# Side-chain replacements in a minibinder against a bacterial cytoplasmic protein

Target sequence: MTVGILRLAIFIHDSHSLKEKRMVLHSLKARLRNHFNVAVTQIQDEDKWQKSTLAIVGIEKDRKNMDSILCRIIGFLEEFDGIELMDHEMELI

Starting binder sequence: SLVEEVEDLAEKVERRPEFPEELKMLIYAVILRGYLREQRRRGRLRNVDAHLRALLRRRYRILIRVYDYFLNDDDFDDDDFRRRYR

Predicted structure:
């Protein structure tokens, strides 16, 4: 089994409060969980209105499948309206 | 064995001091979910491996609570998990 870890820094456009940020993050997390069968949590920047650091974690039978899923997630985030993927770091264990 | 794979993954995560505790807990939960899904697929979910239970109790007491969580609920909600088992 291979664990995949994707750490993300995202910018949330047009967010003017923590409430607005939480609404966008809730939608984003739901889409990620439903489409990719991964777990998602915020790990930093909880006090920022327009920035969040997310961790996405999955587990697959082999490294190739895990890598493919994480790459698909990056592509999905690059096309998700209302956010900008500022940075990402991928690790497989 | 599958238990040895779980042990190896958990040890690799434990040895990462730069990983926030919230990230480690999420990774442990995902590892255990992967183990339980595979055991269910193999028709072995009724029995908990004695070595896995010993591992979960020794250094990973949070994994004991995660294990009990997954036995009672098939859907993982990581926001709810973070509230219960931080």
């Amino acid at each position: 089994m291979t664990v995949g870890i994707l750490r993300l820094a995202i910018f949330i456009h047009d967010s003017h409060s923590l409430k607005e940020k939480r609404m966008v993050l809730h939608s984003l997390k739901a889409r990620l969980r439903n489409h990719f069968n991964v777990a998602v949590t915020q790990i930093q920047d909880e006090d920022k209105w327009q920035k969040s650091t997310l961790a996405i974690v999955g587990i697959e039978k082999d490294r190739k499948n895990m890598d493919s899923i994480l790459c698909r997630i990056i592509g999905f985030l690059e096309e998700f309206d209302g956010i900008e993927l500022m940075d990402h770091e991928m690790e497989l264990i | 064995s599958l238990v040895e794979e779980v042990e190896d993954l958990a040890e690799k995560v434990e040895r990462r001091p730069e990983f926030p505790e919230e990230l480690k807990m999420l990774i442990y939960a995902v590892i255990l979910r992967g183990y339980l899904r595979e055991q269910r697929r193999r028709g072995r979910l009724r029995n908990v491996d004695a070595h896995l239970r010993a591992l979960l109790r020794r250094r990973y007491r949070i994994l004991i609570r995660v294990y009990d969580y997954f036995l009672n609920d098939d859907d993982f909600d990581d926001d709810d998990f973070r509230r219960r088992y931080r």

The target, a bacterial cytoplasmic protein, presents a site built mainly from β-strands, including the hydrophobic residues Val3, Ile5, Ala39, Val57 and Ile59. At its edges lie Met1, Glu91 and a helix bearing Lys29 and Arg33. The 86-residue binder lays helix 2 across the strands, flanked by helices 1 and 5. All structures and binding outcomes here are computational predictions, and none comes from an experiment.

Each trial modifies the running best, initially the starting binder, and is compared with it.

## Helix 2 and its surroundings

Trial 1. In the Leu9Ile/Val30Leu variant, predicted binding is weaker than in the running best. Binder Ile9, in helix 1, keeps the leucine's contacts with target Met1 and Val3. In helix 2, Val30 lies against target Val57, Gly58 and Ile59, whereas the longer leucine reaches Ala39 and loses Ile59. That shift may worsen the fit, although the two replacements are not separated.

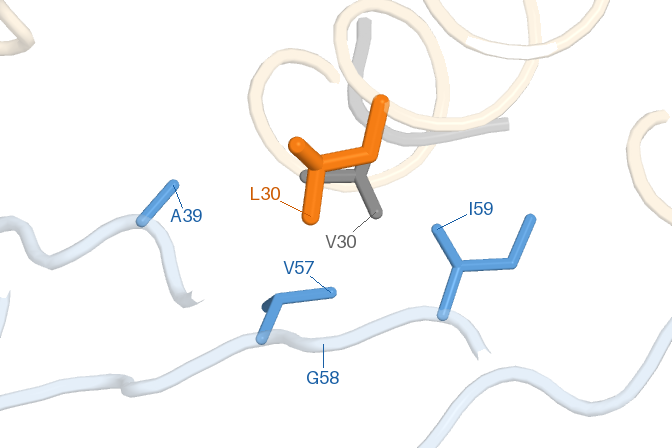
Val30Leu beside target Ala39, Val57, Gly58 and Ile59, with the old side chain in gray, the new one in orange and target residues in blue. In every panel, a dashed line is a polar contact in that particular model; the discussion ignores those that don't recur across predictions.

Trial 2. Once Arg65Glu and Asn72Gln are in the sequence, affinity is expected to be about unchanged. Both positions lie in binder helix 4 and have no lasting target contact before or after, which probably explains why even a charge reversal matters little.

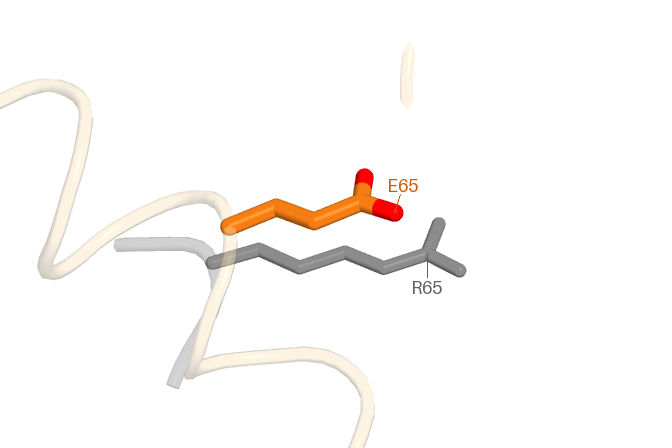
Arg65Glu, with no target residue near enough to draw.

Trial 3. With Gly34Phe, Glu38Val and Leu45His introduced, modelled affinity holds about steady. In binder helix 2, Phe34 packs against target Met1 and Ile59, which the glycine only grazes, while Val38 gives up a marginal contact with Lys61. Position 45, in helix 3, stays off the interface. The added packing brings no net benefit, perhaps because binder Leu2 and Glu5 lose their packing and hydrogen bond, respectively, with Met1.

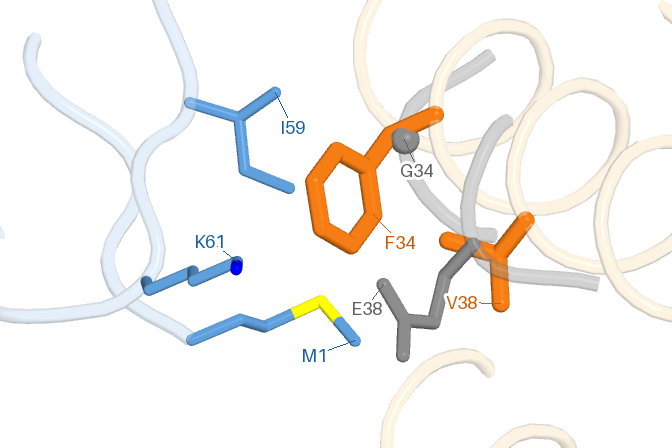
Gly34Phe and Glu38Val with target Met1, Ile59 and Lys61.

Trial 4. Gly34Asn and Asp49Gln leave predicted affinity roughly maintained. Binder Asn34 rests against target Ile59, and position 49, in helix 3, makes no steady contact in either form. Binder Asp78 gains a salt bridge to target Lys29, but Leu2 and Leu9 lose contact with Met1, so gains and losses may cancel. The starting binder remains the running best.

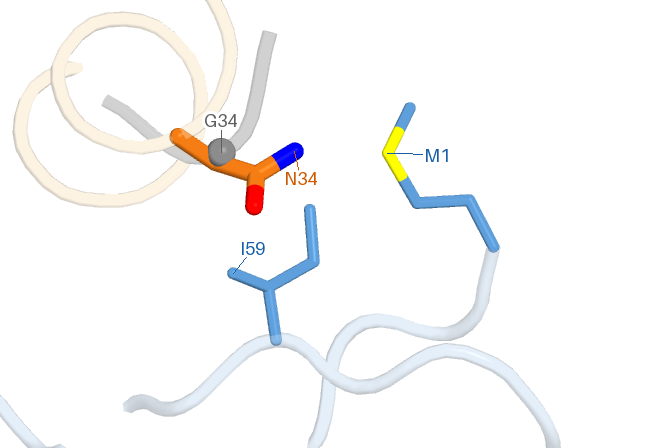
Gly34Asn with target Met1 and Ile59.

## The flanking helices

Trial 5. In the Gly34Asn/Asp73His/Arg82Phe variant, the modelled association is stronger than in the running best. Binder Asn34 again meets target Ile59, and loop position 73 has no steady contact. In helix 5, Arg82 hydrogen-bonds to target Thr41 and pairs with Glu46; Phe82 exchanges these interactions for packing on Thr41. A ring covering the threonine's methyl group may be worth more than polar bonds that compete with water. Because Asn34 brings no gain in trial 4, Phe82 is a plausible contributor, though it is not isolated. All three replacements are carried forward.

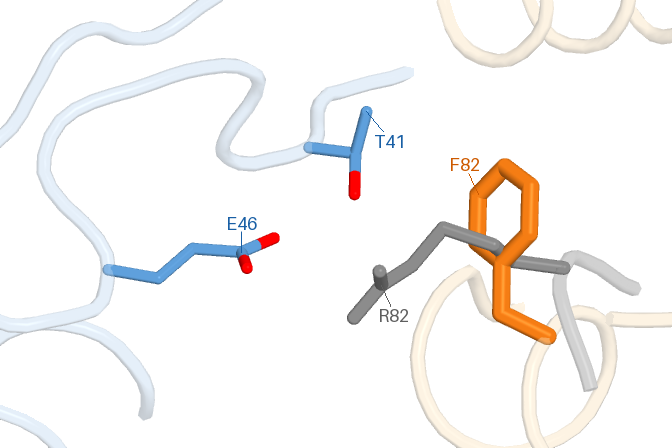
Arg82Phe with target Thr41 and Glu46.

Trial 6. Once Asp8Arg and Ile64Arg are present, predicted affinity is higher. Binder Asp8, in helix 1, has no steady target contact, but the longer arginine donates a hydrogen bond to the backbone of target Met1. Position 64, in helix 4, stays clear of the target. The new bond is the visible candidate for the gain, although both replacements also make the binder more positive. Both join the running best.

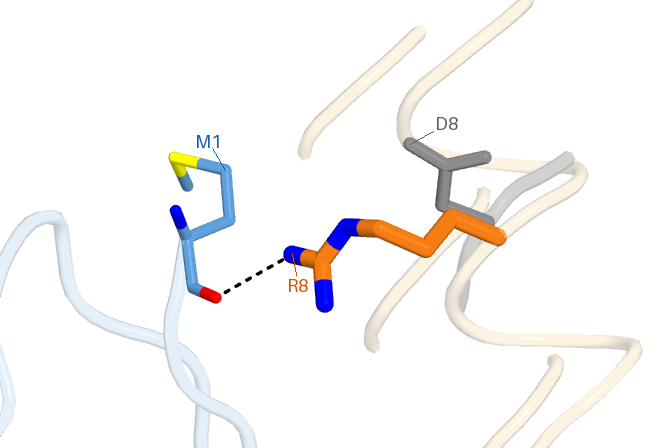
Asp8Arg with target Met1.

Trial 7. With Gln39Met, Ala54Glu and Asp78Glu introduced, computed affinity holds about steady. Binder positions 39 and 54, in helices 2 and 3, make no lasting contacts. Asp78, in helix 5, pairs with target Lys29 and Arg33 and hydrogen-bonds to Thr41. Glu78 retains the Arg33 salt bridge and trades the others for packing on Ala39 and a bond to the Val40 backbone. Either acid appears to suit this basic edge. The running best is unchanged.

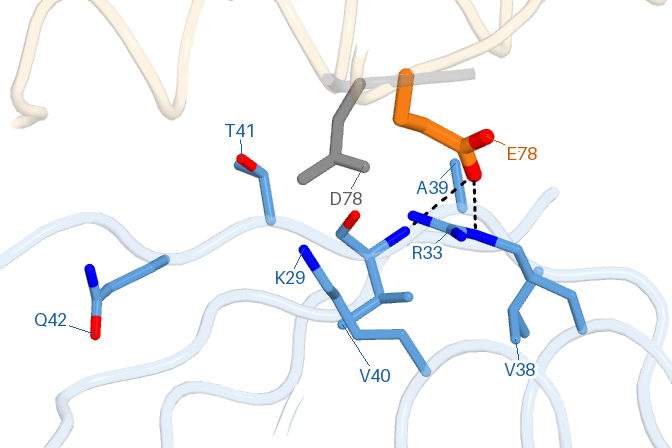
Asp78Glu with target residues including Lys29, Arg33, Ala39, Val40 and Thr41.

## The face of the sheet and the adjoining loop

Trial 8. Phe19Asn and Val30Ile worsen predicted affinity. Binder Phe19, in the loop before helix 2, covers target Ile5; asparagine instead hydrogen-bonds to Arg7. Ile30 keeps the valine's partners and adds target Val38 and Ala39. Uncovering a hydrophobic residue or crowding position 30 could each explain the decline.

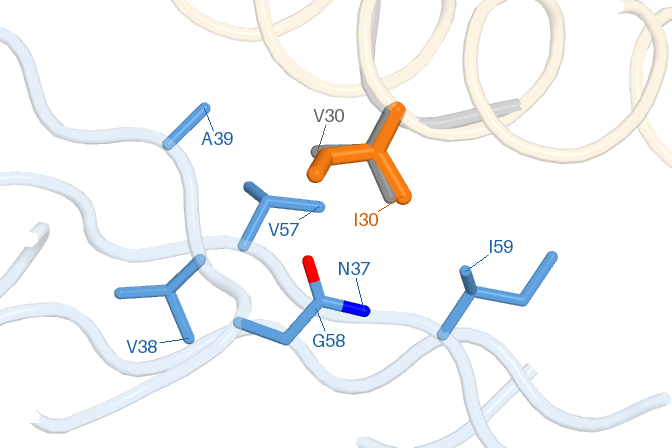
Val30Ile with target residues including Val38, Ala39, Val57, Gly58 and Ile59.

Trial 9. In the Arg16Tyr/Val30Ser/Arg37Gly variant, predicted binding is far weaker than in the running best. At binder loop position 16, a salt bridge to target Glu91 becomes a hydrogen bond, with packing on Glu91 and Ile93. The small, polar Ser30 only skims target Ala39, Val57 and Ile59. Gly37 loses a faint contact with target Asn37 and may destabilize helix 2. Lost hydrophobic packing is a likely cause, but all three could contribute.

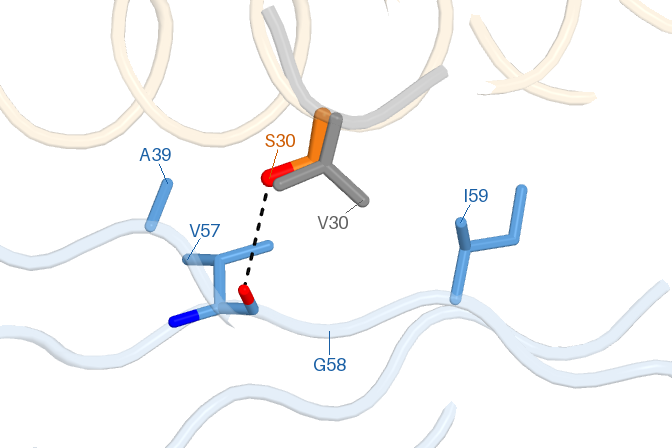
Val30Ser with target Ala39, Val57, Gly58 and Ile59.

Trial 10. Once Glu5Thr, Leu9Ile and Leu23Phe are in place, affinity is expected to be lower. In binder helix 1, Thr5 loses a slight contact with target Met1, while Ile9 still meets Val3. In helix 2, Phe23 extends beyond the leucine's partner, target Ile5, to Arg7, Ile43, Ala55 and Val57. Meanwhile, binder Ile31 loses target Val3 and Asp78 loses Thr41, suggesting that the ring may shift the binder's seating.

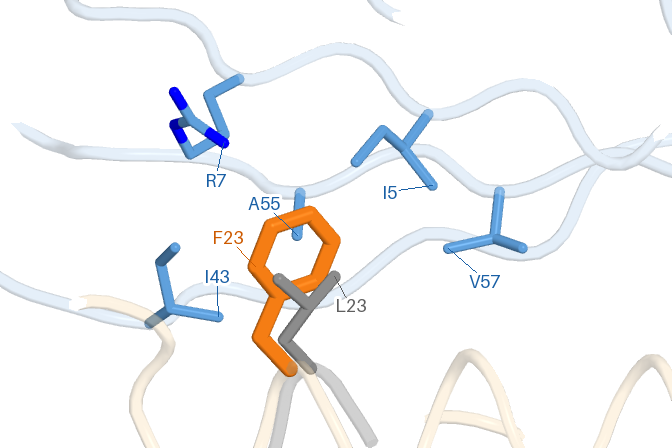
Leu23Phe with target Ile5, Arg7, Ile43, Ala55 and Val57.

Trial 11. With Glu21Pro and Leu71Glu introduced, modelled affinity holds about steady, and neither is retained. Neither binder position, in helix 2 or helix 4, engages the target. Position 21 begins its helix, where proline is generally accommodated.

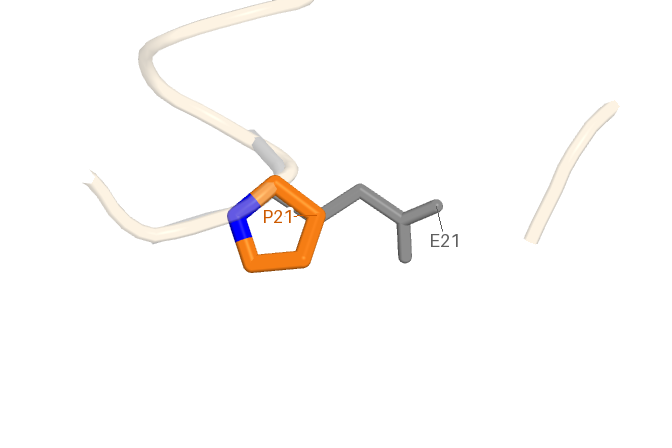
Glu21Pro, with no target residue within drawing range.

## Helices 2 and 5 along the strands

Trial 12. Leu23His, Leu26Tyr and Asp78Met greatly worsen predicted binding, and no reliable bound arrangement emerges. In the running best, binder Leu23 covers target Ile5, Leu26 spans Ala39, Val40, Thr41, Ala55 and Val57, and Asp78 pairs with Lys29 and Arg33. Added polarity, added bulk and lost charge could all interfere, but the new contacts cannot be assigned.

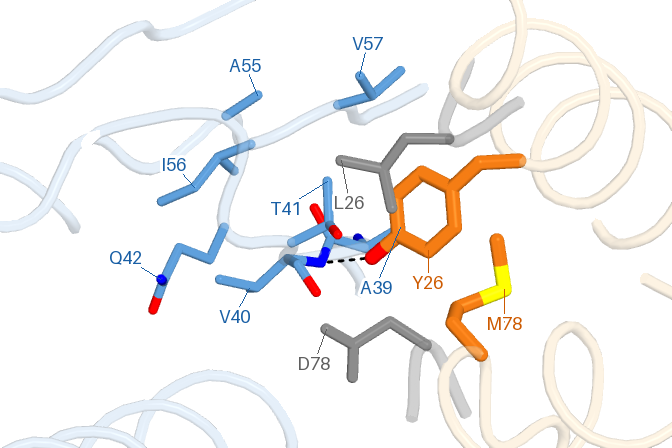
Leu26Tyr and Asp78Met with target residues including Ala39, Val40, Thr41, Ala55 and Val57.

Trial 13. In the Leu26Gln/Asp78Asn/Phe82Lys variant, computed binding is weaker than in the running best. Of the leucine's partners, binder Gln26 keeps only target Thr41. Neutral Asn78 forms no salt bridges, Lys82 leaves Thr41, and neighboring binder Asp79 loses target Lys29. Hydrophobic cover and charge pairing diminish together, so their effects cannot be separated.

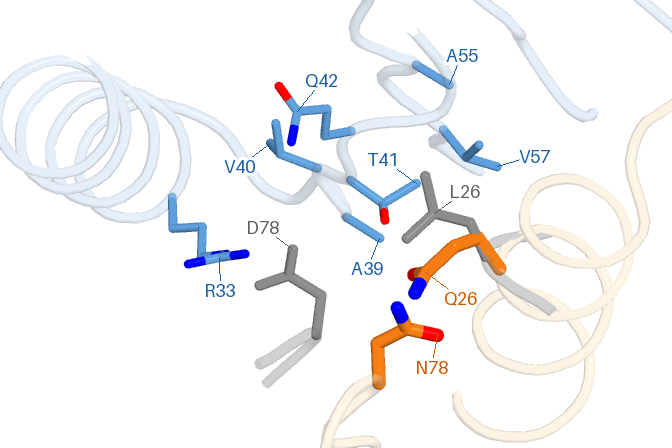
Leu26Gln and Asp78Asn with target residues including Arg33, Ala39, Thr41 and Val57.

Trial 14. Once Pro20Glu, Ile31Lys and Arg33Tyr are in the binder, predicted affinity is much lower, and the complex cannot be modelled with confidence. Beforehand, binder loop residue Pro20 brushes target Arg7, and binder Arg33, in helix 2, lightly meets target Asn37, Val38 and Ala39. Only Ile31 packs firmly, against target Val3. A charge at this hydrophobic contact is a plausible cause, though losing the proline may also loosen the loop.

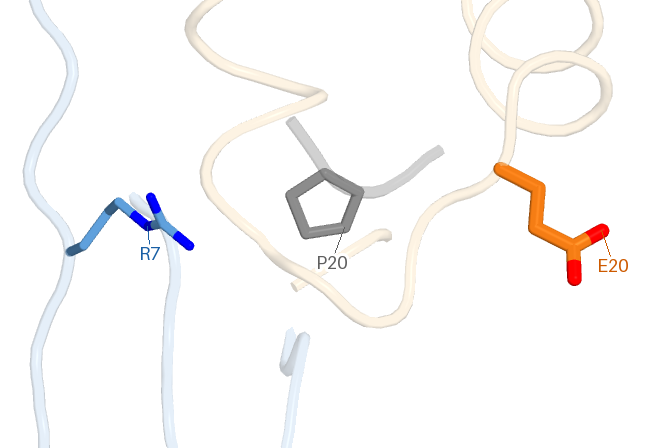
Pro20Glu near target Arg7, with the variant overlaid on the earlier design's pose.

Trial 15. With Leu9Phe, Val30Ala and Phe82Val introduced, predicted affinity falls. Binder Phe9 keeps target Val3 and adds Met1, Thr2 and Ile93. However, Ala30 scarcely reaches target Val57 and Ile59, and Val82 only grazes Thr41. Extra packing from helix 1 apparently does not offset the shorter side chains elsewhere.

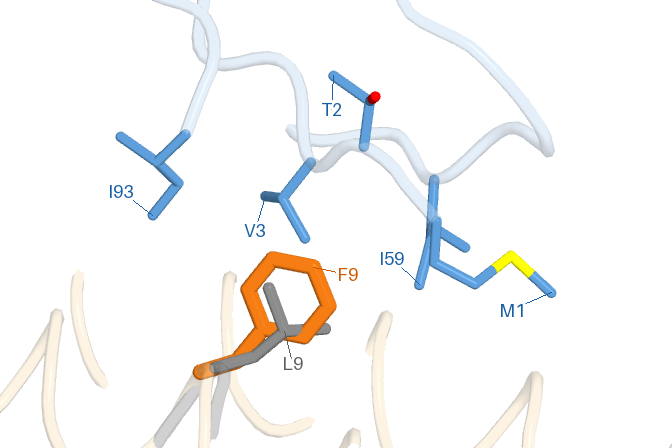
Leu9Phe with target Met1, Thr2, Val3, Ile59 and Ile93.

Trial 16. Leu26Ala and Ile27Val leave modelled affinity roughly maintained and are not carried forward. Binder Ala26 retains only target Val57, while Val27 keeps Ile5 and Val57 and adds Val3. The binder's Arg33 and Asp78 gain hydrogen bonds to the backbone of target Val38 and Gln42, respectively, although the Asp78 salt bridge to target Arg33 and the Phe82 contact with Thr41 disappear. Such rearrangement may compensate, and the leucine's broad packing appears dispensable in this combination.

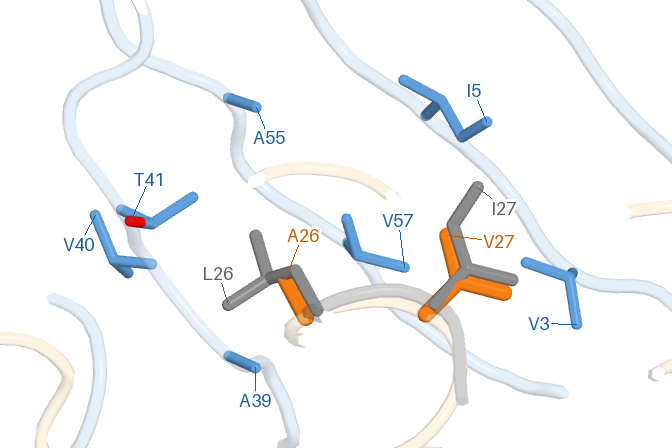
Leu26Ala and Ile27Val with target residues including Val3, Ile5, Ala39, Thr41 and Val57.

Trial 17. In the Leu9Met/Val30Phe/Asp78Arg variant, predicted binding is far weaker than in the running best. Binder Met9 moves from target Val3 to Ile93, and Phe30 spreads onto Val38 and Ala39. Arg78 makes no steady contact, plausibly repelled by target Lys29 and Arg33. Binder Arg8, Asp79 and Phe82 also lose contacts, consistent with repulsion or an oversized residue 30 unseating the interface.

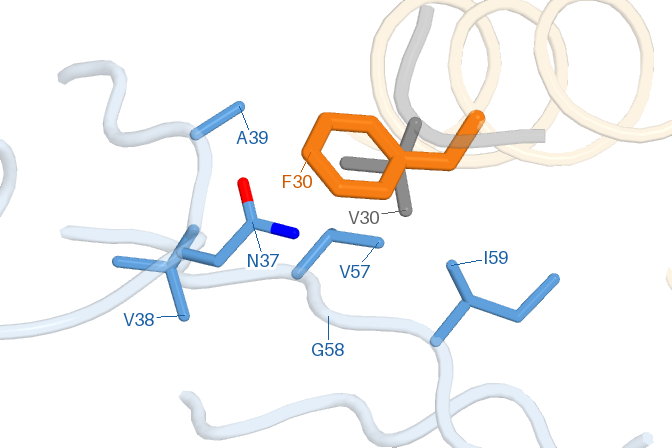
Val30Phe with target residues including Val38, Ala39, Val57, Gly58 and Ile59.

Trial 18. Once Phe19Glu, Leu23Tyr and Val30Thr are in the sequence, expected affinity is lower. Binder Glu19 abandons target Ile5, while Tyr23 keeps it and adds Arg7, Ile43 and Ala55. Thr30 preserves the valine's shape and contacts but brings a hydroxyl to a hydrophobic patch. That polarity, the loss of Phe19 or the bulk at 23 could be responsible.

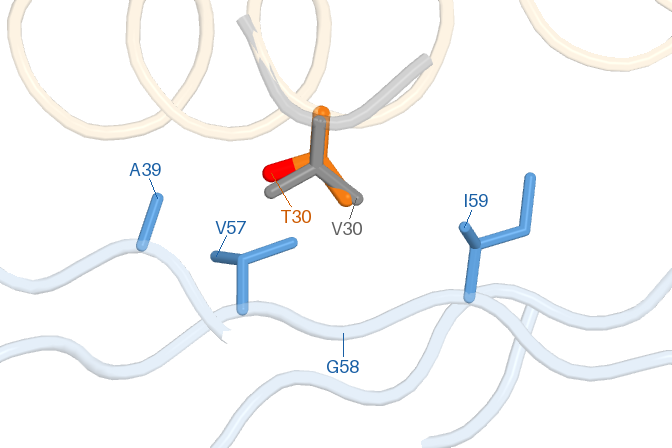
Val30Thr with target Ala39, Val57, Gly58 and Ile59.

## The complete interface

The best design overall is that of trial 6, which carries Asp8Arg, Gly34Asn, Ile64Arg, Asp73His and Arg82Phe. It is predicted to bind better than the starting binder, with a confidently modelled interface.

Final binder sequence: SLVEEVERLAEKVERRPEFPEELKMLIYAVILRNYLREQRRRGRLRNVDAHLRALLRRRYRILRRVYDYFLNHDDFDDDDFFRRYR

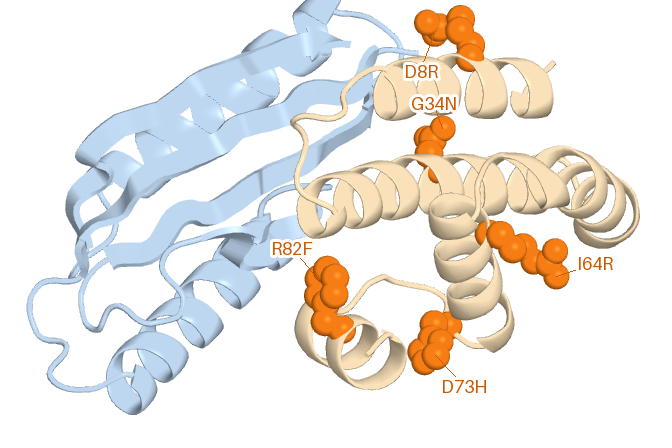
The final complex, with the target in pale blue, the binder in pale orange and side chains that differ from the start as orange spheres.

The predictions favor a closely fitted hydrophobic center, although every trial combines replacements and individual preferences remain inferences. Binder Val30 suits target Val57, Gly58 and Ile59, and every variant with a larger, smaller or more polar residue there fares worse. Binder Phe19, Leu23 and Ile27 cover target Ile5, while Leu9 and Ile31 cover Val3. Position 26 accepts leucine or, alongside Val27, alanine.

At the edges, the predictions favor an acid at binder position 78 facing target Lys29 and Arg33, supported by Asp79. They also favor Phe82 against target Thr41, Arg8 reaching the Met1 backbone and Arg16 paired with Glu91. They argue against polar or charged residues at binder positions 19, 26, 30 and 31, rings at 23 or 30, and removal or reversal of the charge at 78. Bulk that merely adds contacts is no reliable route to better predicted binding.